Q: The target is a bacterial protein, plasmid maintenance system killer, or possibly one domain of it. The binder is an antibody Fv with heavy (HC) and light (LC) chains, each numbered sequentially.

Target sequence: MIQSFGNRDTELVWLREASPRIDPRIHKTSNRKLHQLDAAVSLNSLRVPPGNRLEALKGDRKGTFSIRVNQQWRITFRWTEAGPADVVIEDYH

Starting design: VH: QVQLVQSGAEVKKPGSSVKVSCKASGYDLLDSALNWVRQAPGQGLEWMGRIIMLYGDADYNGKFKGRVTITADKSTSTAYMELSSLRSEDTAVYYCARGSPGSHALDYWGQGTLVTVSS VL: DIVMTQTPLSLPVTPGEPASISCRSSKSVKKVLGKSLLYWYLQKPGQSPQLLIYQASNRASGVPDRFSGSGSGTDFTLKISRVEAEDVGVYYCAQASKSPYTFGGGTKVEIK

Backbone model:
């Protein structure tokens, strides 16, 4: 289950509240993916569905994983023993 | 309306297996977990495990190590719990229960399935 | 495993009077997103369990406001401000902070 959010904007999407810094068009999809992330029992579970494109980030972001929301937005997180932590919806363009 | 409907009561001999079904309706099955909880006569509740319907992955109580298998059929919205190598102490009512998204509460419960193990 | 200990085991009450049930965990029930993953269920005679309280203090839908939950860490309490005849049954606390999920041994509430 999700242990923490990395910013307030992501937490607002989780709560189904207004989050003006995140594109409103992705709020429903992002909320669904946040709940899928919350339900995951292992990192490998997140390879399903394949559209998640689960990847480990490199360099300065080593230790961080991502799943895609769409071509512009992704959800990033650390995977801990207790579950995903520092969960952030971010624009990666 | 969320409903969880379980298969009927069963009488089993020691050493055999039982497979209990739980058919879910009234919600998006892929967004939640289905949990299995049992209750021996006159006793409390015991969590057996859960399946994450989207992933098909199960998380088990180690007490039942190797004896319990939890599966799901997404096409029929049905979860299954199979308990093998049955003993008399496995006589119990077996419940399925939905794990609510986000809160993880067991918010909807099946009617229960009595499994009696006797020689 | 986290052991959940309920007291009392049996709680006879006079209708209209308050009731209080204690649940103690062998390890801290850690907060996740600011919420303790502790739950209260009621099993009325001959019925499946039903959710009363989730995340320590939130009432489930349709649960009367005479039920309240509180606590954190290792000590949690369920209170019924005025017990009614429909409140009889066995109350269970449960934790979901660490697998395996575990239940308390139950508290039987009955009218005397």
């Amino acid at each position: 289950m999700i242990q923490s959010f990395g910013n307030r904007d992501t937490e607002l999407v989780w709560l189904r509240e207004a989050s003006p810094r995140i594109d409103p068009r992705i709020h429903k999809t992002s909320n669904r993916k946040l709940h899928q992330l919350d339900a995951a029992v292992s990192l490998n579970s997140l390879r399903v569905p394949p559209g998640n494109r689960l990847e480990a980030l490199k360099g300065d972001r080593k230790g961080t994983f991502s799943i895609r929301v769409n071509q512009q937005w992704r959800i990033t997180f650390r995977w801990t023993e207790a579950g995903p932590a520092d969960v952030v919806i971010e624009d990666y363009h | 309306q969320v409903q969880l409907v379980q298969s009927g009561a069963e009488v089993k001999k020691p050493g055999s297996s039982v497979k209990v079904s739980c058919k879910a309706s009234g919600y998006d099955l892929l967004d939640s977990a289905l949990n299995w909880v049992r209750q021996a006569p006159g006793q409390g509740l015991e969590w057996m495990g859960r399946i994450i319907m989207l992933y098909g992955d199960a998380d088990y109580n180690g007490k039942f190590k190797g004896r319990v298998t939890i599966t799901a059929d997404k096409s029929t919205s049905t979860a299954y719990m199979e308990l093998s190598s049955l003993r008399s102490e496995d006589t119990a009512v077996y419940y399925c229960a939905r794990g609510s998204p986000g809160s993880h509460a067991l918010d909807y419960w099946g009617q229960g399935t009595l499994v009696t193990v006797s020689s | 495993d986290i052991v959940m200990t309920q007291t009392p085991l049996s709680l006879p009450v006079t209708p209209g009077e308050p009731a209080s049930i204690s649940c103690r965990s062998s390890k801290s029930v850690k907060k996740v997103l600011g919420k303790s993953l502790l739950y209260w269920y009621l099993q009325k005679p001959g019925q499946s369990p039903q959710l009363l309280i989730y995340q320590a203090s939130n009432r489930a839908s349709g649960v009367p406001d005479r039920f309240s939950g509180s606590g954190s860490g290792t000590d949690f309490t369920l209170k019924i401000s005025r017990v009614e005849a429909e409140d009889v049954g066995v109350y269970y606390c449960a934790q979901a902070s660490k697998s395996p999920y575990t239940f308390g041994g139950g508290t039987k509430v009955e009218i005397k």

How does this design sit?

A: All structures and outcomes here are computed predictions, with no measurement of binding behind them. In CDR-H2, HC Ile52, Leu54, Tyr55 and Asp57 cover the target's helices and loops from Gln36 to Val48. HC His104, in CDR-H3, reaches target Met1 and Asp38. In CDR-L1, LC Val32, Leu33 and Leu37 cover the target's N-terminal loop, with Leu33 also reaching target Trp14. Each step is compared with the reference, the best design so far.

Q: The first step swaps HC Leu54 to Trp and HC His104 to Thr. The leucine rests on target Gln36, while the histidine lies against target Met1 and hydrogen-bonds to Asp38. Is predicted binding enhanced?

A: No, greatly diminished, and the reference stays. The variant has no reliable placement on the target. Threonine may be too short to reach Asp38, or tryptophan too bulky, but the effects cannot be separated.

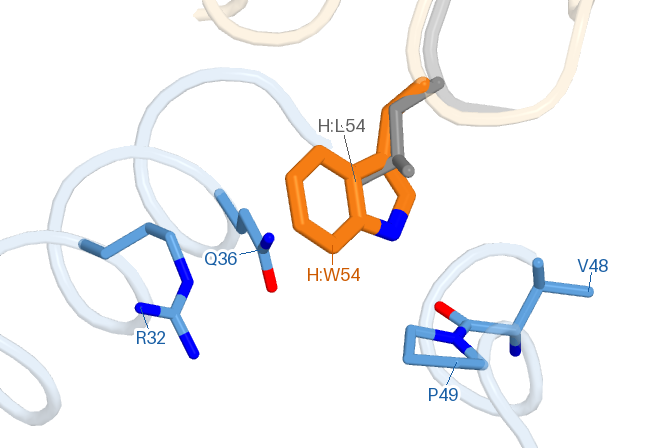
HC Leu54 to Trp, overlaid on the reference pose near target Gln36, Val48 and Pro49, with the old side chain gray, the new one orange and target residues blue. Only one of the repeated predictions is pictured each time, with dashes for its possible hydrogen bonds; the text counts only contacts that most of the models share.

Q: Next come HC Asp31 to Leu, in CDR-H1, and HC Tyr55 to Phe. The aspartate grazes target Arg32. The tyrosine hydrogen-bonds to the backbone of target Gln36 and lies against Ala40, Ser45, Leu46 and Val48. How would you categorise the pair?

A: Affinity-enhancing in the prediction, so it becomes the reference. Leu31 now rests on target Gln36. Phe55 gives up the hydrogen bond but keeps its other neighbours and packs against target Gln36 and Ala39. This largely nonpolar patch may favor greasy side chains, though this step credits neither swap individually.

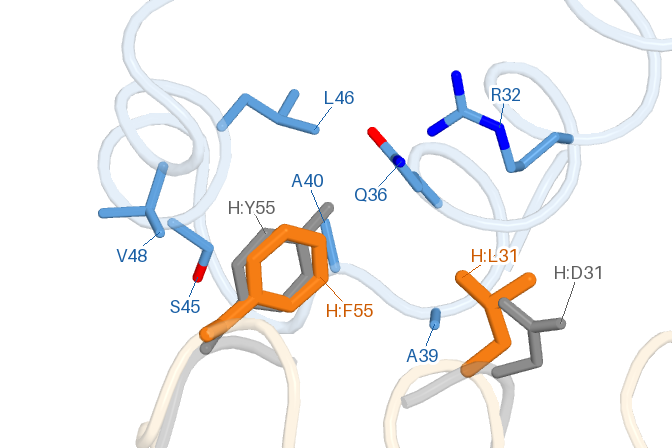
HC Tyr55 to Phe and Asp31 to Leu, with target Arg32, Gln36, Ala39, Ala40, Leu46 and Val48.

Q: What is the expected outcome of HC His104 to Ile alone, replacing the ring that meets target Met1 and Asp38?

A: Probably much diminished binding, with no dependable pose. Isoleucine could suit a methionine, but it offers the aspartate no hydrogen bond, which may be the costly loss.

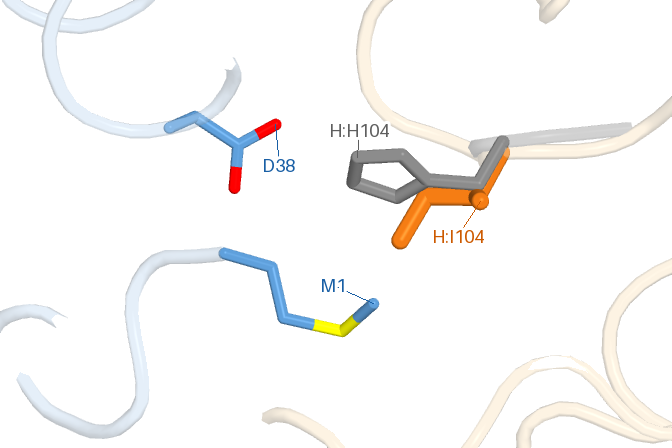
HC His104 to Ile, overlaid on the reference pose beside target Met1 and Asp38.

Q: LC Val32 sits against target Met1 and Gln3. Does LC Val32 to Glu enhance predicted binding?

A: No, it falls sharply, and the complex is no longer confidently modelled. A likely reason is the cost of stripping water from a charged group to press it against a methionine.

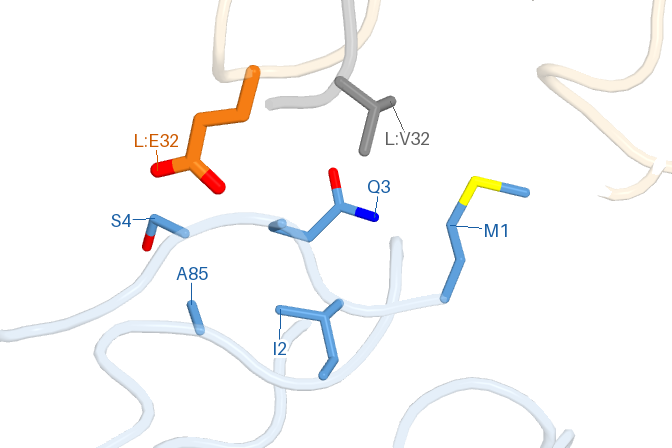
LC Val32 to Glu, overlaid on the reference pose beside target Met1 through Ser4.

Q: How would you class HC Leu29 to Ile with HC His104 to Tyr? Leu29, in CDR-H1, has no lasting target contact, and His104 meets target Met1 and Asp38.

A: Strongly affinity-reducing, by prediction. No trustworthy pose emerges, so contacts cannot explain it. The larger ring might fit poorly, or the branched isoleucine might disturb its own loop.

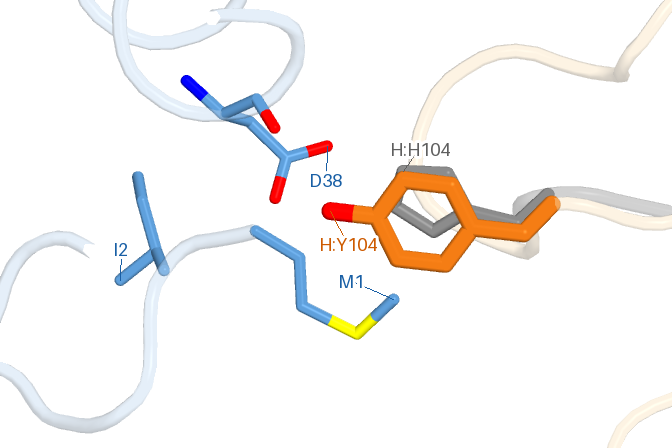
HC His104 to Tyr, overlaid on the reference pose near target Met1, Ile2 and Asp38.

Q: What is expected from HC His104 to Asn with LC Val32 to Ala? Both old residues touch target Met1, with the histidine also bonding to Asp38 and the valine meeting Gln3.

A: Probably far weaker binding, and the placement is uncertain. Asparagine can donate a hydrogen bond, but both swaps shrink side chains around Met1, perhaps leaving it poorly covered.

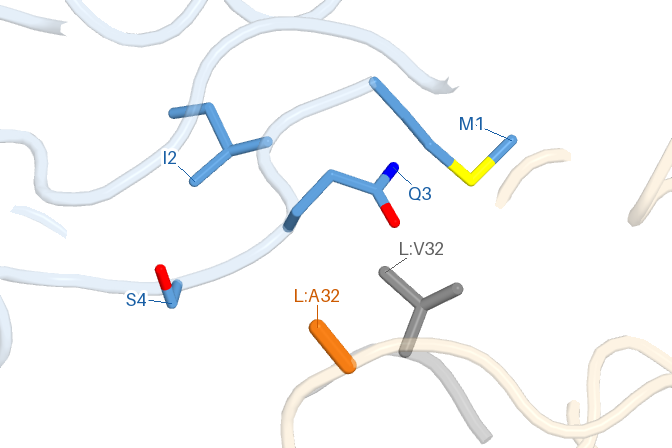
LC Val32 to Ala, overlaid on the reference pose beside target Met1 through Ser4.

Q: HC Phe55 contacts target Gln36, Ala39, Ala40, Ser45, Leu46 and Val48. Does HC Phe55 to Tyr enhance modelled binding?

A: No, it is diminished. The hydrogen bond to the Gln36 backbone returns, but packing on Gln36 and Ala39 goes. Since Leu31 stays, this isolates a preference for phenylalanine. The bond may not repay the cost of burying a hydroxyl.

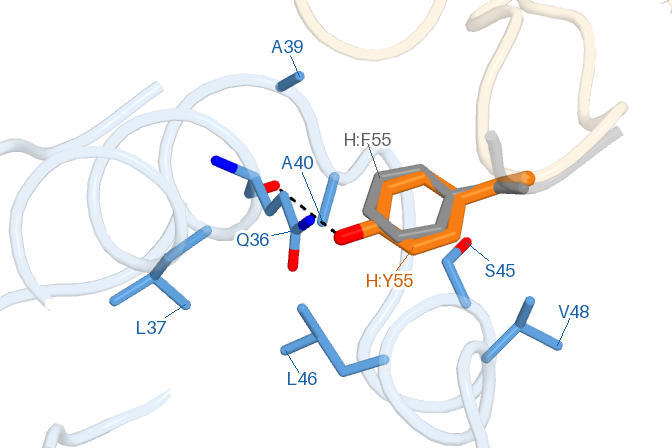
HC Phe55 to Tyr among target Gln36, Ala39, Ala40, Ser45, Leu46 and Val48.

Q: Categorise HC Asp57 to Leu with LC Leu33 to Ile. The aspartate hydrogen-bonds to target Ser45, and the leucine lies on target Ile2 and Phe5.

A: Predicted to be heavily affinity-reducing, without a settled pose. Leucine cannot accept the serine's hydrogen bond, and isoleucine branches nearer the backbone than the residue it replaces. Either change could be responsible.

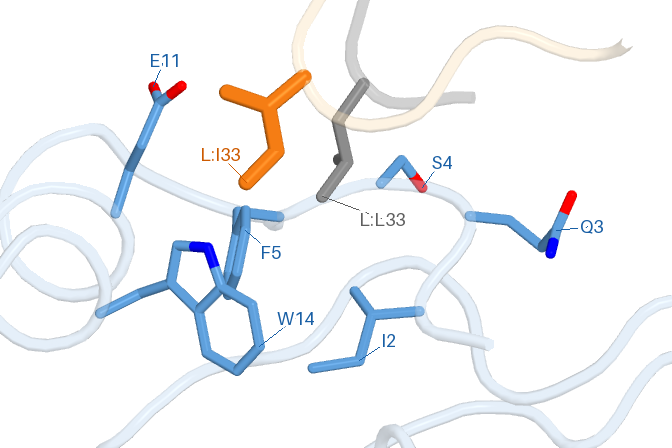
LC Leu33 to Ile near target Ile2, Gln3, Phe5 and Trp14.

Q: HC Gly102, in CDR-H3, only brushes target Trp14, His35 and Asp38. What is the expected outcome of HC Gly102 to Arg?

A: Probably diminished binding. Although Asp38 is nearby, the new arginine lands close to target Arg16, and the positive charges presumably repel.

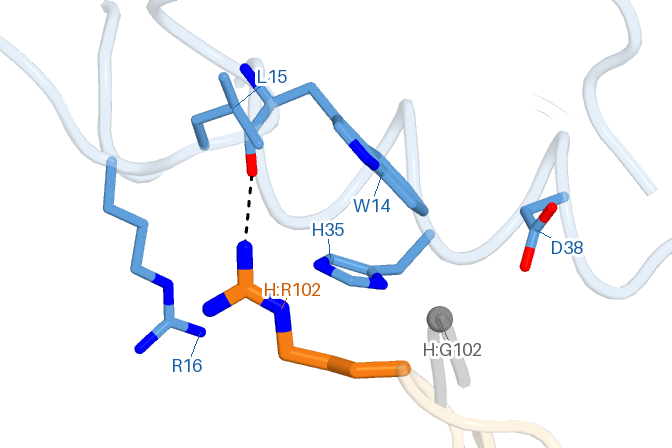
HC Gly102 to Arg, with target Trp14, Arg16, His35 and Asp38.

Q: Now take HC Asp57 to Ser and LC Leu37 to Glu. The aspartate bonds to target Ser45, and the leucine lies against target Met1. Is predicted binding enhanced?

A: No, greatly diminished, and no convincing pose is found. Serine may fall short of Ser45, while glutamate brings charge to a nonpolar contact. Their shares of the loss are unknown.

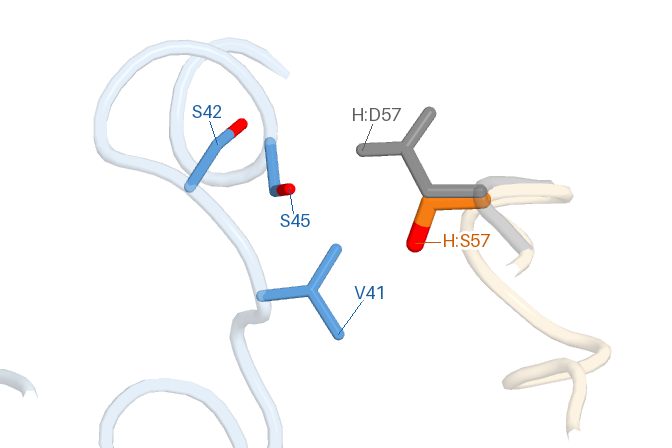
HC Asp57 to Ser, overlaid on the reference pose near target Val41, Ser42 and Ser45.

Q: HC Ile52 rests on target Ala39. Which category fits HC Ile52 to Val?

A: Affinity-enhancing, as modelled, making this the new reference. Valine only skims target Ala39 and Val41, and HC Phe55 loses touch with target Leu46, so the contacts do not explain the gain. Perhaps the smaller side chain lets the loop settle more comfortably.

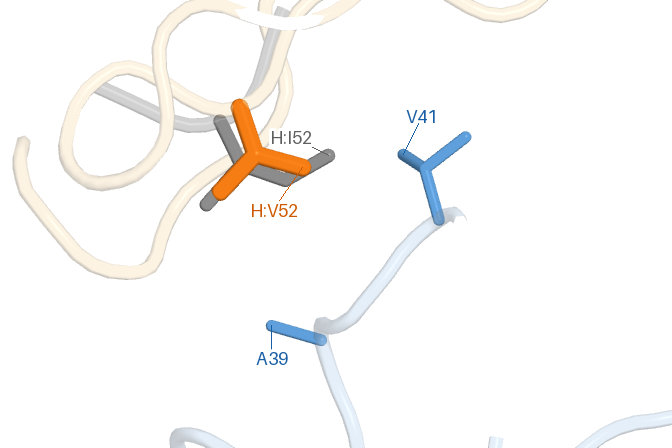
HC Ile52 to Val beside target Ala39 and Val41.

Q: In CDR-L3, LC Ala96 just brushes target Met1, and LC Lys98 makes no stable target contact. What is expected from LC Ala96 to Ile with LC Lys98 to Arg?

A: Probably improved binding, and both swaps join the reference. Ile96 packs against Met1, while Arg98 still makes no regular contact. Fuller nonpolar cover of the methionine is a plausible reason, but neither swap is tested alone.

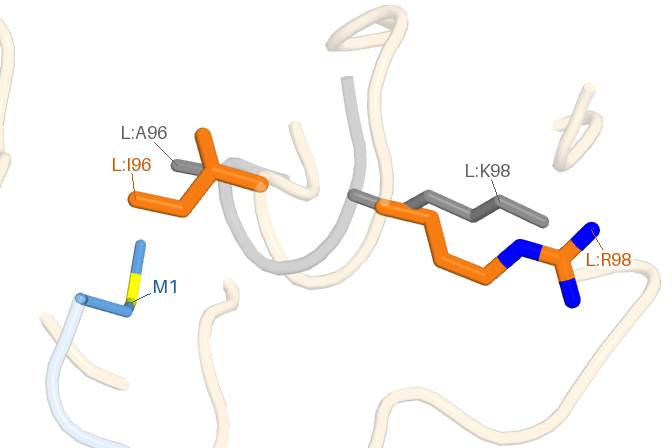
LC Ala96 to Ile and Lys98 to Arg, with target Met1.

Q: Does HC His104 to Tyr with LC Ser97 to Leu enhance predicted binding? The histidine packs on target Met1 and Asp38 and bonds to the latter. The serine has no steady target partner.

A: No, it is diminished. Tyr104 preserves the histidine's contacts, hydrogen bond included, and Leu97 finds no lasting partner. However, LC Ile96 loses its packing on Met1. Either larger side chain might have shifted it.

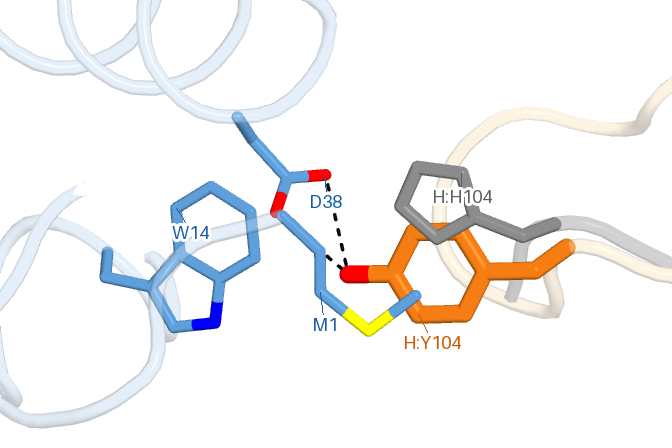
HC His104 to Tyr near target Met1, Trp14 and Asp38.

Q: How would you class HC Leu54 to Trp with LC Ile96 to Leu? The old residues rest on target Gln36 and Met1, respectively.

A: Affinity-reducing in the prediction. Trp54 lies on target Pro49 instead of Gln36, Leu96 only grazes Met1, and HC Phe55 loses target Val48. The new contact apparently fails to offset the looser fit, though neither swap can be singled out.

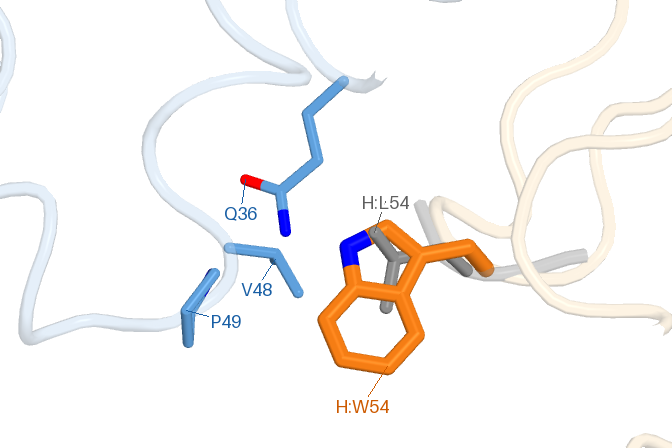
HC Leu54 to Trp, with target Gln36, Val48 and Pro49.

Q: What is the expected outcome of HC Asp57 to Leu with HC His104 to Leu? The aspartate now bonds to both the side chain and backbone of target Ser45, and the histidine meets target Met1 and Asp38.

A: Probably much diminished binding, with no reliable pose. Neither leucine side chain can hydrogen-bond, so the pair likely removes polar anchors at both Ser45 and Asp38.

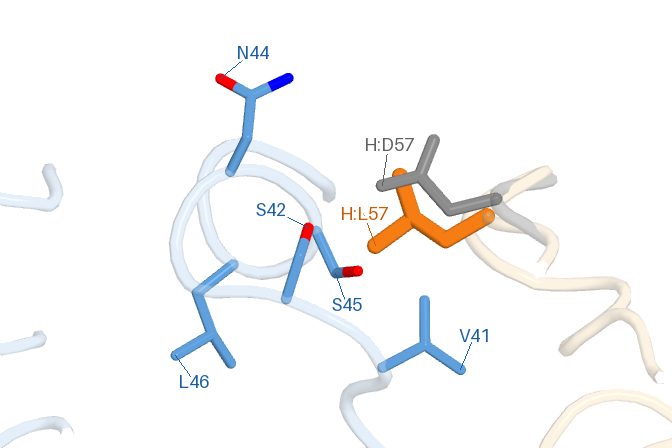
HC Asp57 to Leu, overlaid on the reference pose near target Val41, Ser42 and Ser45.

Q: LC Ser97 has no consistent target contact. Does LC Ser97 to Leu alone enhance modelled binding?

A: No, it is diminished. Leucine brushes target Gln3 and Ala82, and LC Lys31 gains a bond to the target's Ile2 backbone and contact with Gln3. But LC Val32 and Leu33 both lose Gln3, and Leu33 also loses Phe5. The added bulk seems to unsettle CDR-L1. This swap could also account for the decline when it is paired with HC Tyr104.

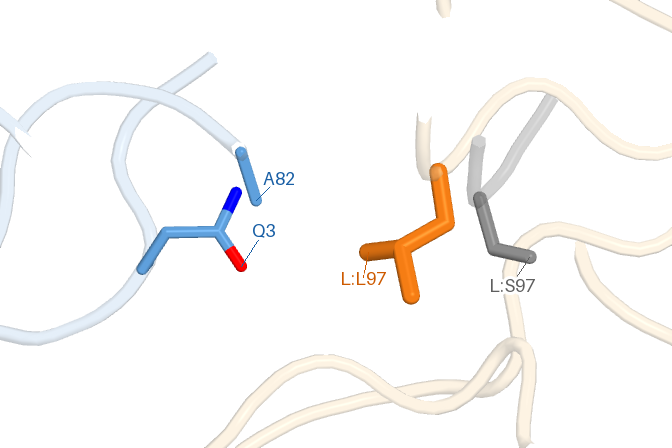
LC Ser97 to Leu near target Gln3 and Ala82.

Q: Which design comes out best overall?

A: The one carrying HC Asp31 to Leu, Ile52 to Val and Tyr55 to Phe, plus LC Ala96 to Ile and Lys98 to Arg. Its predicted binding is far better than the starting design's, with moderate confidence in the interface.

Final design: VH: QVQLVQSGAEVKKPGSSVKVSCKASGYDLLLSALNWVRQAPGQGLEWMGRIVMLFGDADYNGKFKGRVTITADKSTSTAYMELSSLRSEDTAVYYCARGSPGSHALDYWGQGTLVTVSS VL: DIVMTQTPLSLPVTPGEPASISCRSSKSVKKVLGKSLLYWYLQKPGQSPQLLIYQASNRASGVPDRFSGSGSGTDFTLKISRVEAEDVGVYYCAQISRSPYTFGGGTKVEIK

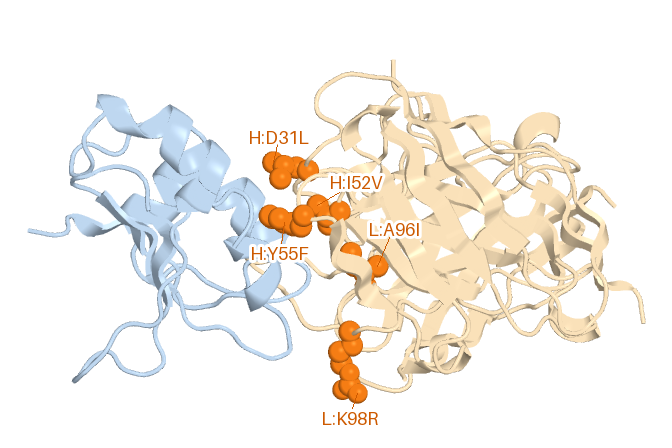
The whole final complex, with the target pale blue, the binder pale orange and side chains that differ from the start as orange spheres.

Q: What does this target want from a binder?

A: The predictions favor nonpolar cover of two patches. Along the target's His35 to Val48 stretch, that means phenylalanine over tyrosine at HC 55 and valine over isoleucine at HC 52, alongside HC Leu31 and Leu54. Around the target's N-terminal loop, especially Met1, it means LC Val32, Leu33, Leu37 and Ile96.

They also favor keeping the hydrogen bonds from HC His104 to target Asp38 and from HC Asp57 to target Ser45. Every variant altering either binder residue fares worse, although only isoleucine at HC 104 is tested alone, and tyrosine there can keep the bond.

The predictions disfavor negative charge against Met1, as with glutamate at LC 32, positive charge at HC 102 near target Arg16, and the bulk of leucine at LC 97. Tryptophan at HC 54 also looks unpromising, though it appears only in paired swaps.